Scientist: The target is a DUF4183 domain-containing protein from Bacillales: MALKIMKLAVFATTNVTANPVVSTFFYENAAQVVGAGTITIPVESFWTDTGANASTLPALTTNNSFFNVFINGIQQMGNLLAYTPGDTGTGQLVVTVPEGSTVEAGVPIVLSVTNYTPAAATDILT

The starting binder is an antibody Fv, with each chain numbered sequentially: VH: EVQLVESGGGLVQPGGSLRLSCAASGYDFSGYSSNWVRQAPGKGLEWVGDITPGNDETNYNQNFKDRFTISRDKSKNTAYLQMNSLRAEDTAVYYCARGFAKGRGGLVISYWGQGTLVTVSS VL: DIQMTQSPSSLSASVGDRVTITCRASESISDDGRNFLNWFQQKPGKAPKLLIYSASRLQSGVPSRFSGSGSGTDFTLTISSLQPEDFATYYCHQSYDTVGAFGQGTKVEIK

The two are predicted to dock like this:
């Protein structure tokens, strides 16, 4: 005996939101660094984009985040950067200055951190 | 929590030497400057010098010339102040302090230890 | 060397009073809108504590009754409503050059 099943017509509409959160941090290089060397910037050395003191470098959302660093407006290659999230005393950015390069005192260093919290809502119509 | 603990203070004769230690915990030691500041009995604060993150560059108050040397051991989270040719006027409480840069040339000394007393007398 | 002079050397005030301490540098310690002036509080027998840096920026954990202002050579620390725990000696500190210098201190006594 075969079971007969009526085939249901199903339509779905999915609304997707990316929900980006961007945190921007500003630092002015304290002293000249001639490569090979490093620039180590603890979180409280940064200002936020409103000019307030920075106190936390945000955690990076797994598979839904990135960060960029700009020195004097020039984006830096990721292999020169080490980002440690955390509060005061822990959070920091380390920039490697390779041999043959120099970062002058007073040069602006900008850190931009983008985290997404994607969401999807599906409406099913029968 | 941030903790800075000075040790190595004590009584020393004029012309003698002493090495102070500052054990740090509760923060990323390599990312902050280590500063030495002293205070003679009944007097104000006097900055002695620092060692800065990255290249471990040292800076000194000219009043100490070549008598004092600052160093650090990142593997032990410890900063040192080597004091030589000590004089009676070097009698003071010596504080270790954590600092960070707030822009070009803007050292901010954020946390201090309890200090260690150095007495230079015959 | 940059000399730092505080005024007054000492003062007495009542709980709830507004207290103002001034700090003068012998030459400008400001550059491009940035102020290299910090304020510290030291209670008897204790290490100094950072209150304000960059002239006006409040350190984490410091009560909002503390504020700082000024630029160039003249700077001010204000306690808007003095509390019993605020009796201490206050120092300004310039971080404009590598030497760095503290003012001589201002002792605040509670009546």

Where do they meet?

Colleague: All structures and binding effects here are computed, not measured. The site spans target strands and loops around a helical stretch containing Glu44 and Ser45. Heavy Tyr32, Arg98 and Phe100 gather around target Glu44, with heavy Ala101 and Lys102 alongside. Heavy Tyr27 and Asp28 meet target Gly89, while light Arg34 pairs with target Glu28.

Scientist: Does heavy Phe100Arg + Gly105Tyr compromise binding relative to the starting design?

Colleague: Yes, predicted binding falls sharply. In CDR-H3, Phe100 rests against target Glu44 and Gly105 grazes target Ala30. The variant cannot be placed reliably, so its contacts are unknown. Arginine might seem to suit glutamate, but it gives up the ring's flat surface, and tyrosine may crowd the loop.

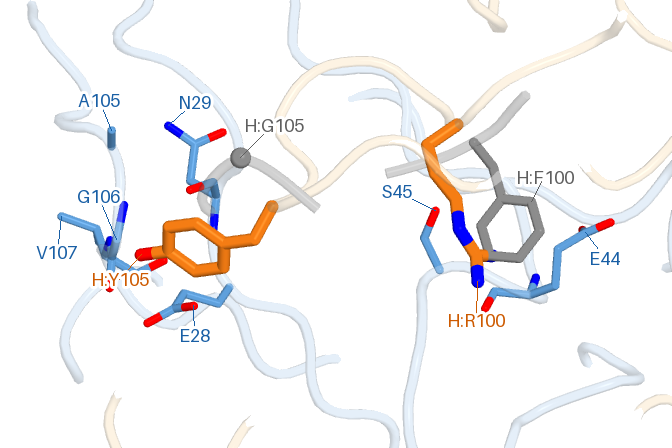
Heavy Phe100Arg + Gly105Tyr overlaid on the earlier pose near target Glu28, Asn29, Glu44 and Ser45, with old side chains gray, new ones orange and target residues blue. In every panel, a dashed line is a polar contact in that particular model; the description keeps to bonds found in a majority of the models.

Scientist: After heavy Asp28Thr + light Arg57Pro, does binding go down?

Colleague: No, it is predicted to go up. In CDR-H1, Thr28 keeps aspartate's backbone hydrogen bond to target Gly89, and trades the bond to target Gln92 for another to Gly89's backbone. In CDR-L2, proline drops arginine's bond to the backbone of target Gly51 and only brushes target Asn53. Either mutation could be responsible, and both enter the running best.

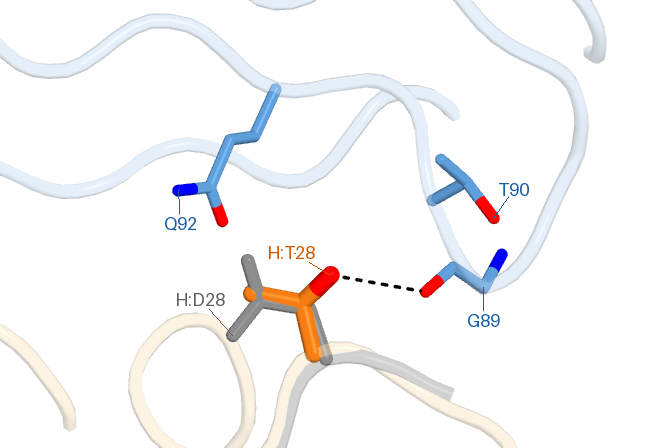
Heavy Asp28Thr beside target Gly89, Thr90 and Gln92.

Scientist: Is binding enhanced by heavy Tyr27Phe + Arg104Leu?

Colleague: No, it is greatly diminished in the prediction, with no dependable placement. Heavy Tyr27 lies against target Gly89, while Arg104 in CDR-H3 now only skims target Glu28, Asn29 and Ala30. Losing a hydroxyl, or a positive charge near glutamate, could matter, but these contacts don't explain so large a drop.

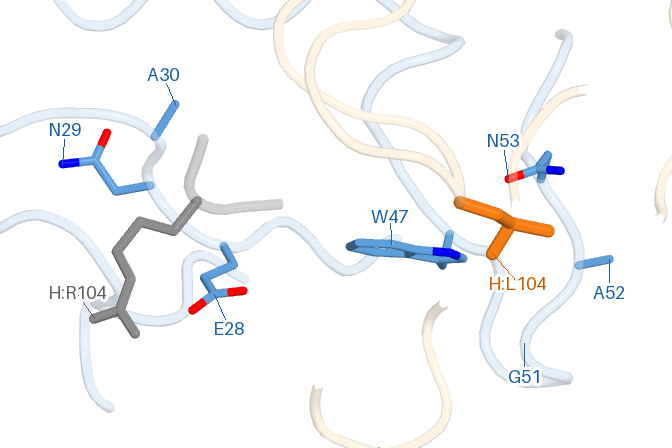
Heavy Arg104Leu overlaid on the earlier pose near target Glu28, Asn29 and Ala30.

Scientist: Does heavy Gly54Leu + Gly103Pro render the binder less effective?

Colleague: Yes, it is modelled as less effective. In CDR-H2, Gly54 hardly reaches target Thr38 and Thr40, whereas leucine settles against target Ala30, Ala31 and Ile39. In CDR-H3, Pro103 presses on target Trp47. New backbone bonds form to target Thr40 and Thr90, but heavy Lys102 stops leaning on target Ser45. The added contacts may come at the cost of strain where the glycines allowed flexibility.

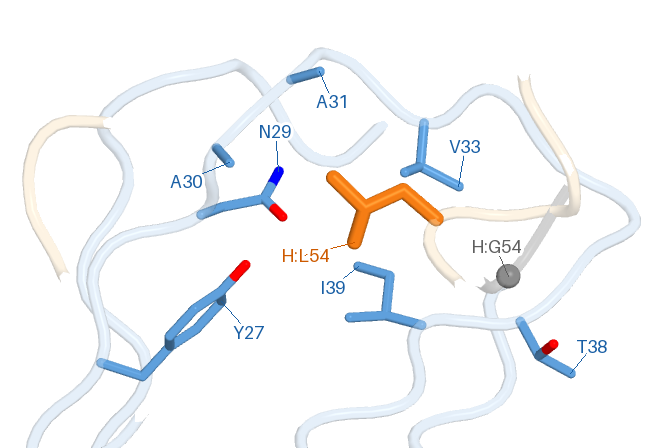
Heavy Gly54Leu among target Ala30, Ala31, Thr38 and Ile39.

Scientist: What happens to binding with heavy Arg98Lys + Lys102Gln?

Colleague: Predicted binding decreases steeply, and the docking becomes uncertain. Both sit in CDR-H3. Arg98 forms a salt bridge with target Glu44. Lys102 hydrogen-bonds to target Asn53 and the backbones of Glu44 and Phe46, while lying along Ser45 and Trp47. Lysine at 98 keeps the charge but lacks arginine's forked tip, and glutamine at 102 is shorter and neutral, so either may fit poorly.

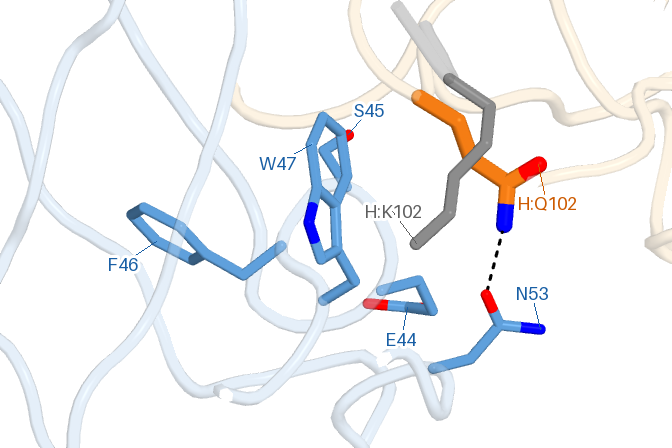
Heavy Lys102Gln with target Glu44, Ser45, Phe46, Trp47 and Asn53.

Scientist: Does heavy Lys102Phe + light Arg34His compromise binding relative to the running best?

Colleague: Yes, severely, and the prediction offers no trustworthy arrangement. Phenylalanine cannot donate lysine's side-chain hydrogen bonds. Arg34, in CDR-L1, bridges to target Glu28 and rests on target Trp47, and the shorter, mostly neutral histidine probably cannot do both.

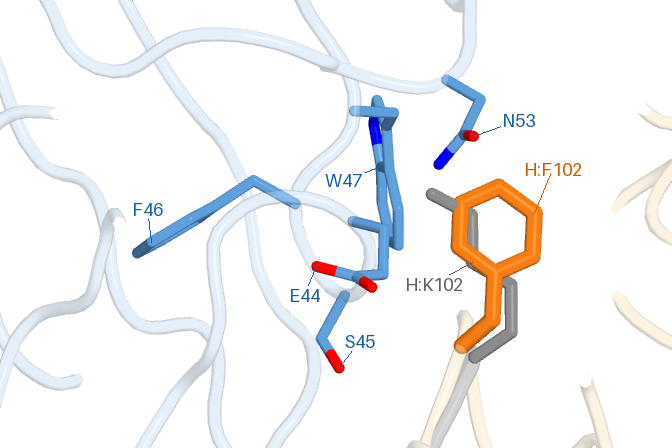
Heavy Lys102Phe near target Glu44, Phe46, Trp47 and Asn53.

Scientist: With heavy Glu57Trp + Arg104Met, does binding drop?

Colleague: Yes, computed binding drops a long way, leaving the placement unresolved. Glu57 in CDR-H2 only grazes target Ala31 and Gln32, and Arg104's contacts are also faint. Tryptophan may be too bulky, or the charge near target Glu28 may count. The contacts don't settle it.

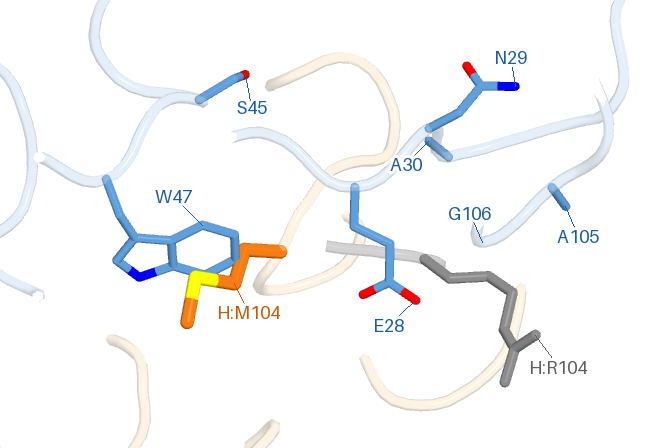
Heavy Arg104Met overlaid on the earlier pose near target Glu28, Asn29 and Ala30.

Scientist: Does heavy Tyr32Gly + Ala101Ser enhance binding?

Colleague: No, expected binding is much diminished, with no clear fit. Tyr32 in CDR-H1 covers target Pro42, Glu44 and Gly89, hydrogen-bonding to Glu44 and the Gly89 backbone. Glycine removes that whole side chain. Ala101 in CDR-H3 bonds to target Ser45 through its backbone, which serine retains, so I suspect the missing tyrosine more.

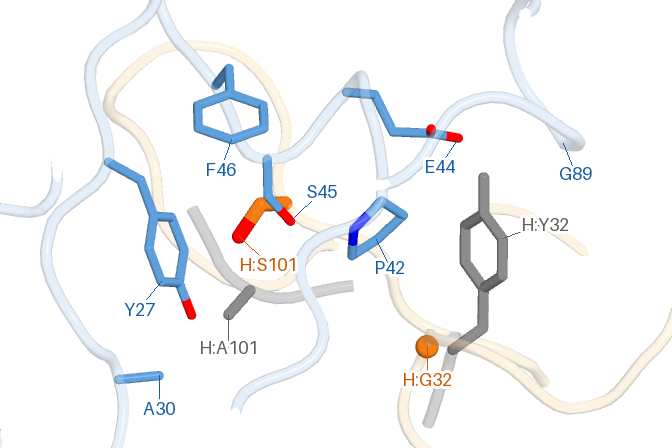
Heavy Tyr32Gly + Ala101Ser overlaid on the earlier pose near target Pro42, Glu44, Ser45 and Gly89.

Scientist: Does light Arg34His + Val99Ile make the binder less effective?

Colleague: Yes, far less effective by prediction, and its position is uncertain. Val99 in CDR-L3 has no lasting contact with the target. That points toward losing Arg34's hold on target Glu28 and Trp47, as in the earlier histidine trial, though isoleucine could act indirectly.

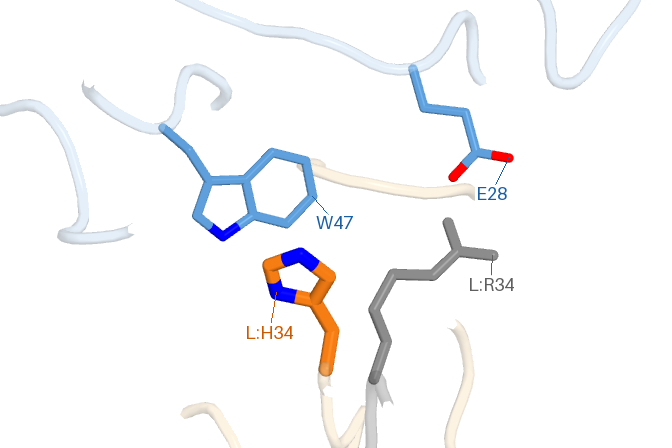
Light Arg34His overlaid on the earlier pose beside target Glu28 and Trp47.

Scientist: What does heavy Ser30His + Lys102Tyr do to binding?

Colleague: Predicted binding decreases heavily, without a credible docking. Ser30 in CDR-H1 merely brushes target Thr40, whereas Lys102 is closely engaged. Tyrosine can donate a hydrogen bond, but its rigid ring probably cannot mimic a flexible chain bringing a positive charge to backbone oxygens.

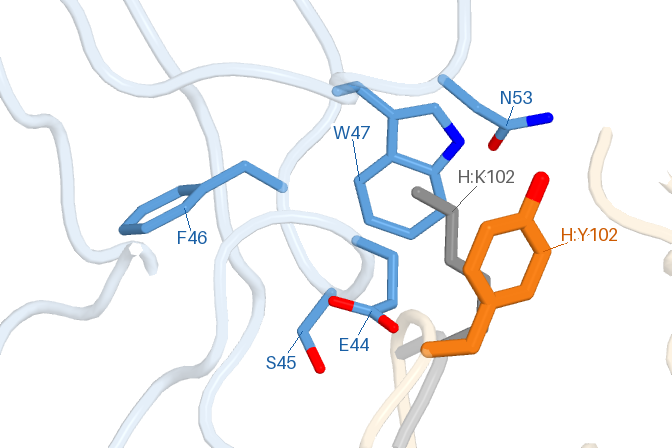
Heavy Lys102Tyr overlaid on the earlier pose near target Glu44, Phe46, Trp47 and Asn53.

Scientist: Does heavy Tyr27Ile + Gly103Asn compromise binding?

Colleague: Yes, badly in the model, which cannot settle on a placement. Isoleucine replaces the ring lying against target Gly89. Gly103 sits at the fringe of target Glu28, Ala30 and Trp47. As with proline, a side chain there may restrict the loop, but neither trial isolates that effect.

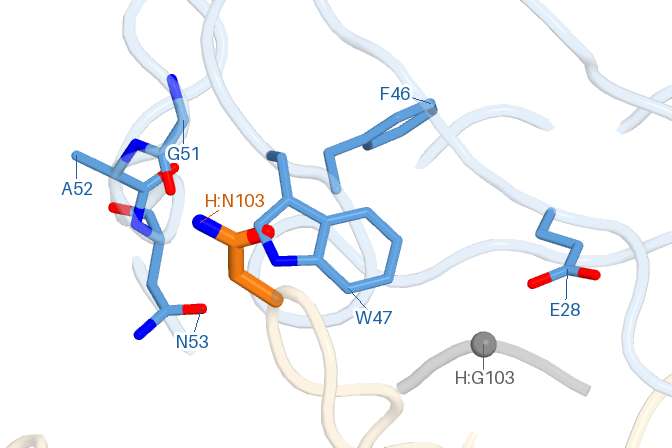
Heavy Gly103Asn overlaid on the earlier pose near target Glu28, Phe46 and Trp47.

Scientist: After heavy Ser30Pro + Tyr32Gly, does binding go down?

Colleague: Yes, it is predicted to go far down, with no reliable complex. Glycine again strips away the ring covering target Pro42, Glu44 and Gly89. Ser30 contributes little directly, although proline could also distort CDR-H1.

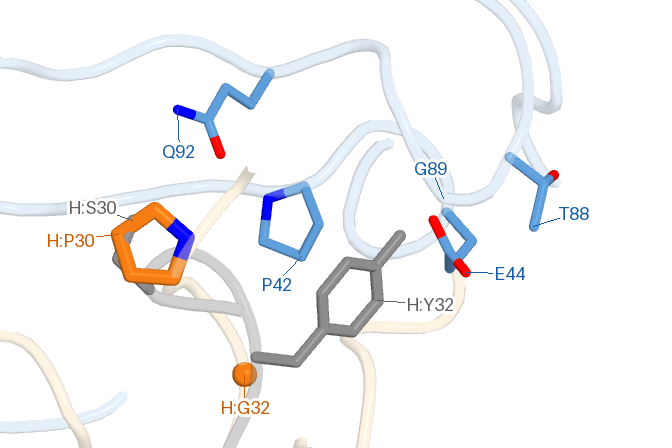
Heavy Ser30Pro + Tyr32Gly overlaid on the earlier pose near target Pro42, Glu44 and Gly89.

Scientist: Is binding enhanced by heavy Tyr32Phe + Phe100Arg?

Colleague: No, computed binding is greatly diminished and the geometry is doubtful. Phe32 keeps the ring but lacks the hydroxyl for bonding to target Glu44 and Gly89. Arg100 also appears in an earlier large loss, so the hydroxyl cannot take sole blame.

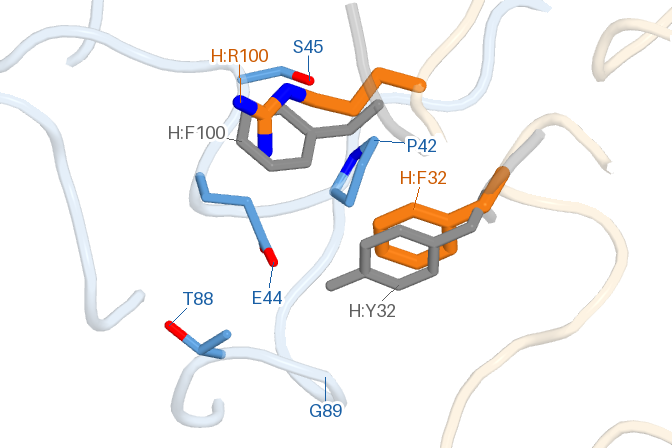
Heavy Tyr32Phe + Phe100Arg overlaid on the earlier pose near target Pro42, Glu44 and Gly89.

Scientist: Does heavy Tyr32His + Arg98Asn render the binder less effective?

Colleague: Yes, the prediction makes it much less effective. His32 still touches target Pro42 and bonds to Glu44, but no longer reaches Gly89. Asn98 loses the salt bridge and makes no stable contact. The binder shifts: heavy Leu107 meets target Ala30, while heavy Tyr27 and Thr28 let go of target Gly89. This suggests that the grips on Glu44 and Gly89 depend on each other.

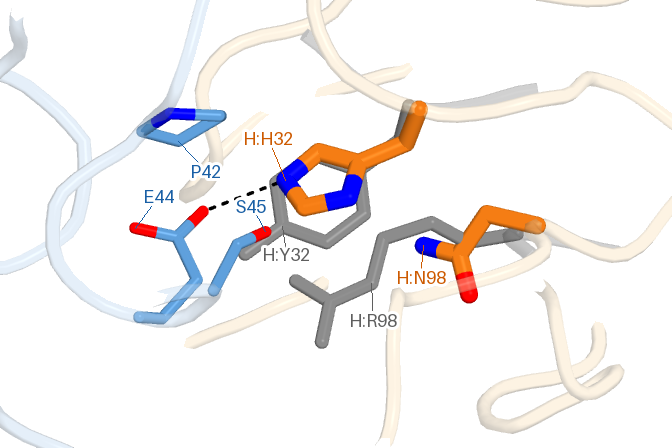
Heavy Tyr32His + Arg98Asn near target Pro42, Glu44 and Ser45, with the old binder overlaid on the new pose.

Scientist: What happens with heavy Gly54Asp + light Phe36Tyr?

Colleague: Predicted binding increases. Where glycine hardly engages, Asp54 lies against target Ile39 and hydrogen-bonds to the Thr40 backbone, although heavy Pro53 loses its contact with Thr40. An exposed strand backbone plausibly suits a short hydrogen-bond acceptor better than leucine. Light position 36, in CDR-L1, stays clear of the target either way, but could help indirectly. Both mutations carry forward.

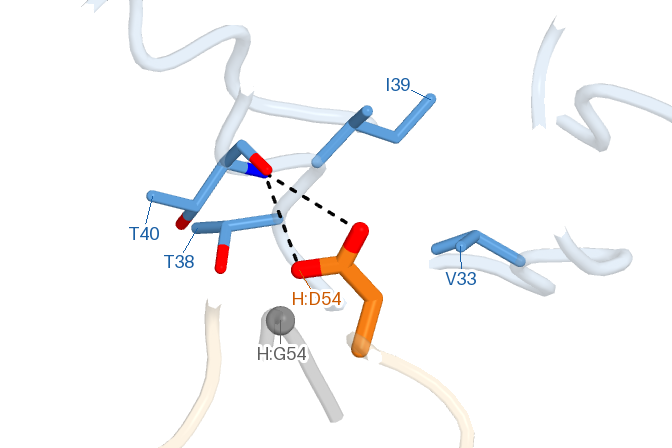
Heavy Gly54Asp beside target Thr38, Ile39 and Thr40.

Scientist: Does heavy Glu57Lys + Ala101Pro compromise binding relative to the running best?

Colleague: No, it is a predicted improvement. Pro101 keeps the backbone bond to target Ser45 and nestles against target Tyr27 and Ala30, perhaps also stiffening CDR-H3. Heavy Pro53 regains target Thr40. Lys57 only skims target Ala31, where glutamate has no persistent contact, but its reversed charge may help near an acidic site. Both join the running best.

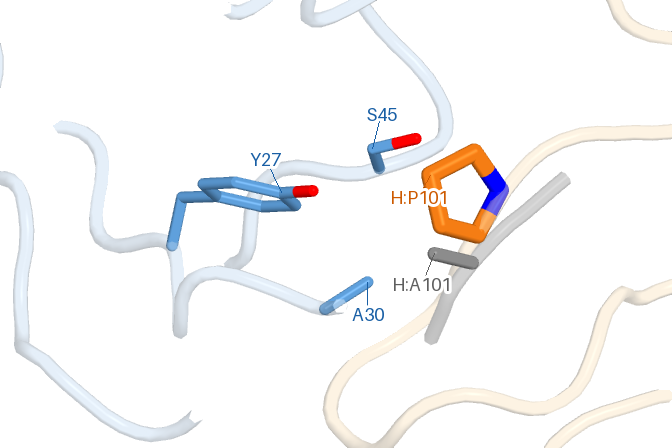
Heavy Ala101Pro with target Tyr27, Ala30 and Ser45.

Scientist: With heavy Asp54Gly + light Pro57Arg, does binding go down?

Colleague: Yes, it goes down in the prediction. Both mutations restore starting residues. By now Asp54 hydrogen-bonds to target Thr38 and Thr40 and rests against Thr38 and Ile39, and glycine leaves only glancing contact. Light Pro57 sits against target Asn53, which arginine hardly reaches. That supports keeping the aspartate and proline, without separating their contributions.

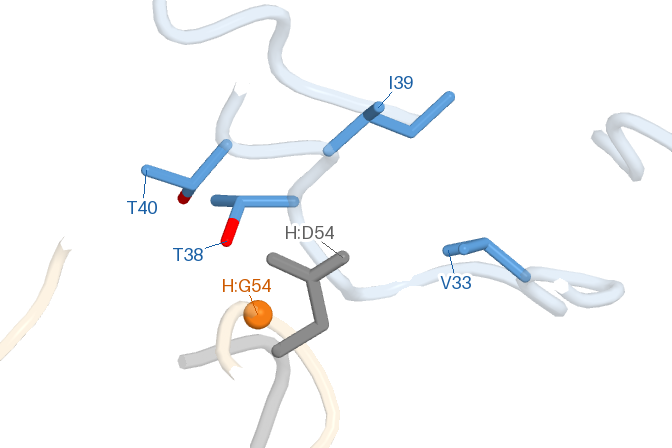
Heavy Asp54Gly beside target Thr38, Ile39 and Thr40.

Scientist: Which design is best overall?

Colleague: The one carrying heavy Asp28Thr + Gly54Asp + Glu57Lys + Ala101Pro and light Phe36Tyr + Arg57Pro. It is predicted to bind far better than the start, with a confidently modelled interface: VH: EVQLVESGGGLVQPGGSLRLSCAASGYTFSGYSSNWVRQAPGKGLEWVGDITPDNDKTNYNQNFKDRFTISRDKSKNTAYLQMNSLRAEDTAVYYCARGFPKGRGGLVISYWGQGTLVTVSS VL: DIQMTQSPSSLSASVGDRVTITCRASESISDDGRNYLNWFQQKPGKAPKLLIYSASPLQSGVPSRFSGSGSGTDFTLTISSLQPEDFATYYCHQSYDTVGAFGQGTKVEIK

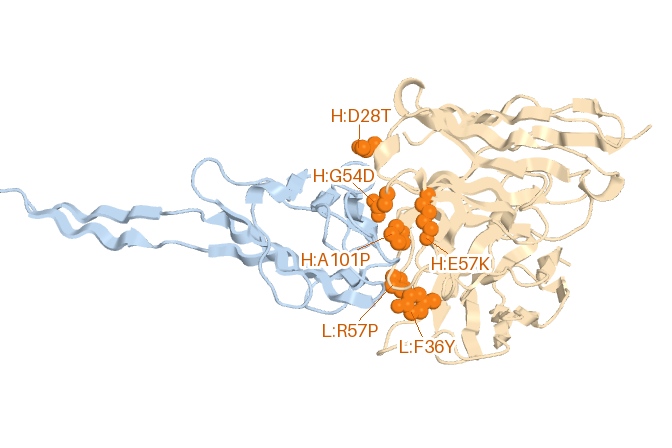
The whole final complex, with the target pale blue, the binder pale orange and side chains that differ from the start shown as orange spheres.

Scientist: So what does this target want from a binder?

Colleague: The predictions favor surrounding target Glu44 with tyrosine at heavy 32, arginine at heavy 98 and phenylalanine at heavy 100. They favor lysine at heavy 102 to reach the neighboring backbone, and arginine at light 34 for target Glu28 and Trp47. Heavy Tyr27 and Thr28 hold target Gly89.

Around that core, they favor compact side chains: aspartate at heavy 54 for the strand from target Thr38 to Thr40, proline at heavy 101 against target Tyr27 and Ala30, and proline at light 57 against target Asn53. Light Asp31 remains close to target Glu28, a possible repulsion that no trial addresses.

They disfavor shrinking heavy Tyr32, putting rings at heavy 102, neutralizing the arginines at heavy 98, heavy 104 or light 34, and replacing heavy Gly103. Because every mutation comes paired with another, these preferences are inferences about individual positions, and extra contacts alone do not guarantee better predicted binding.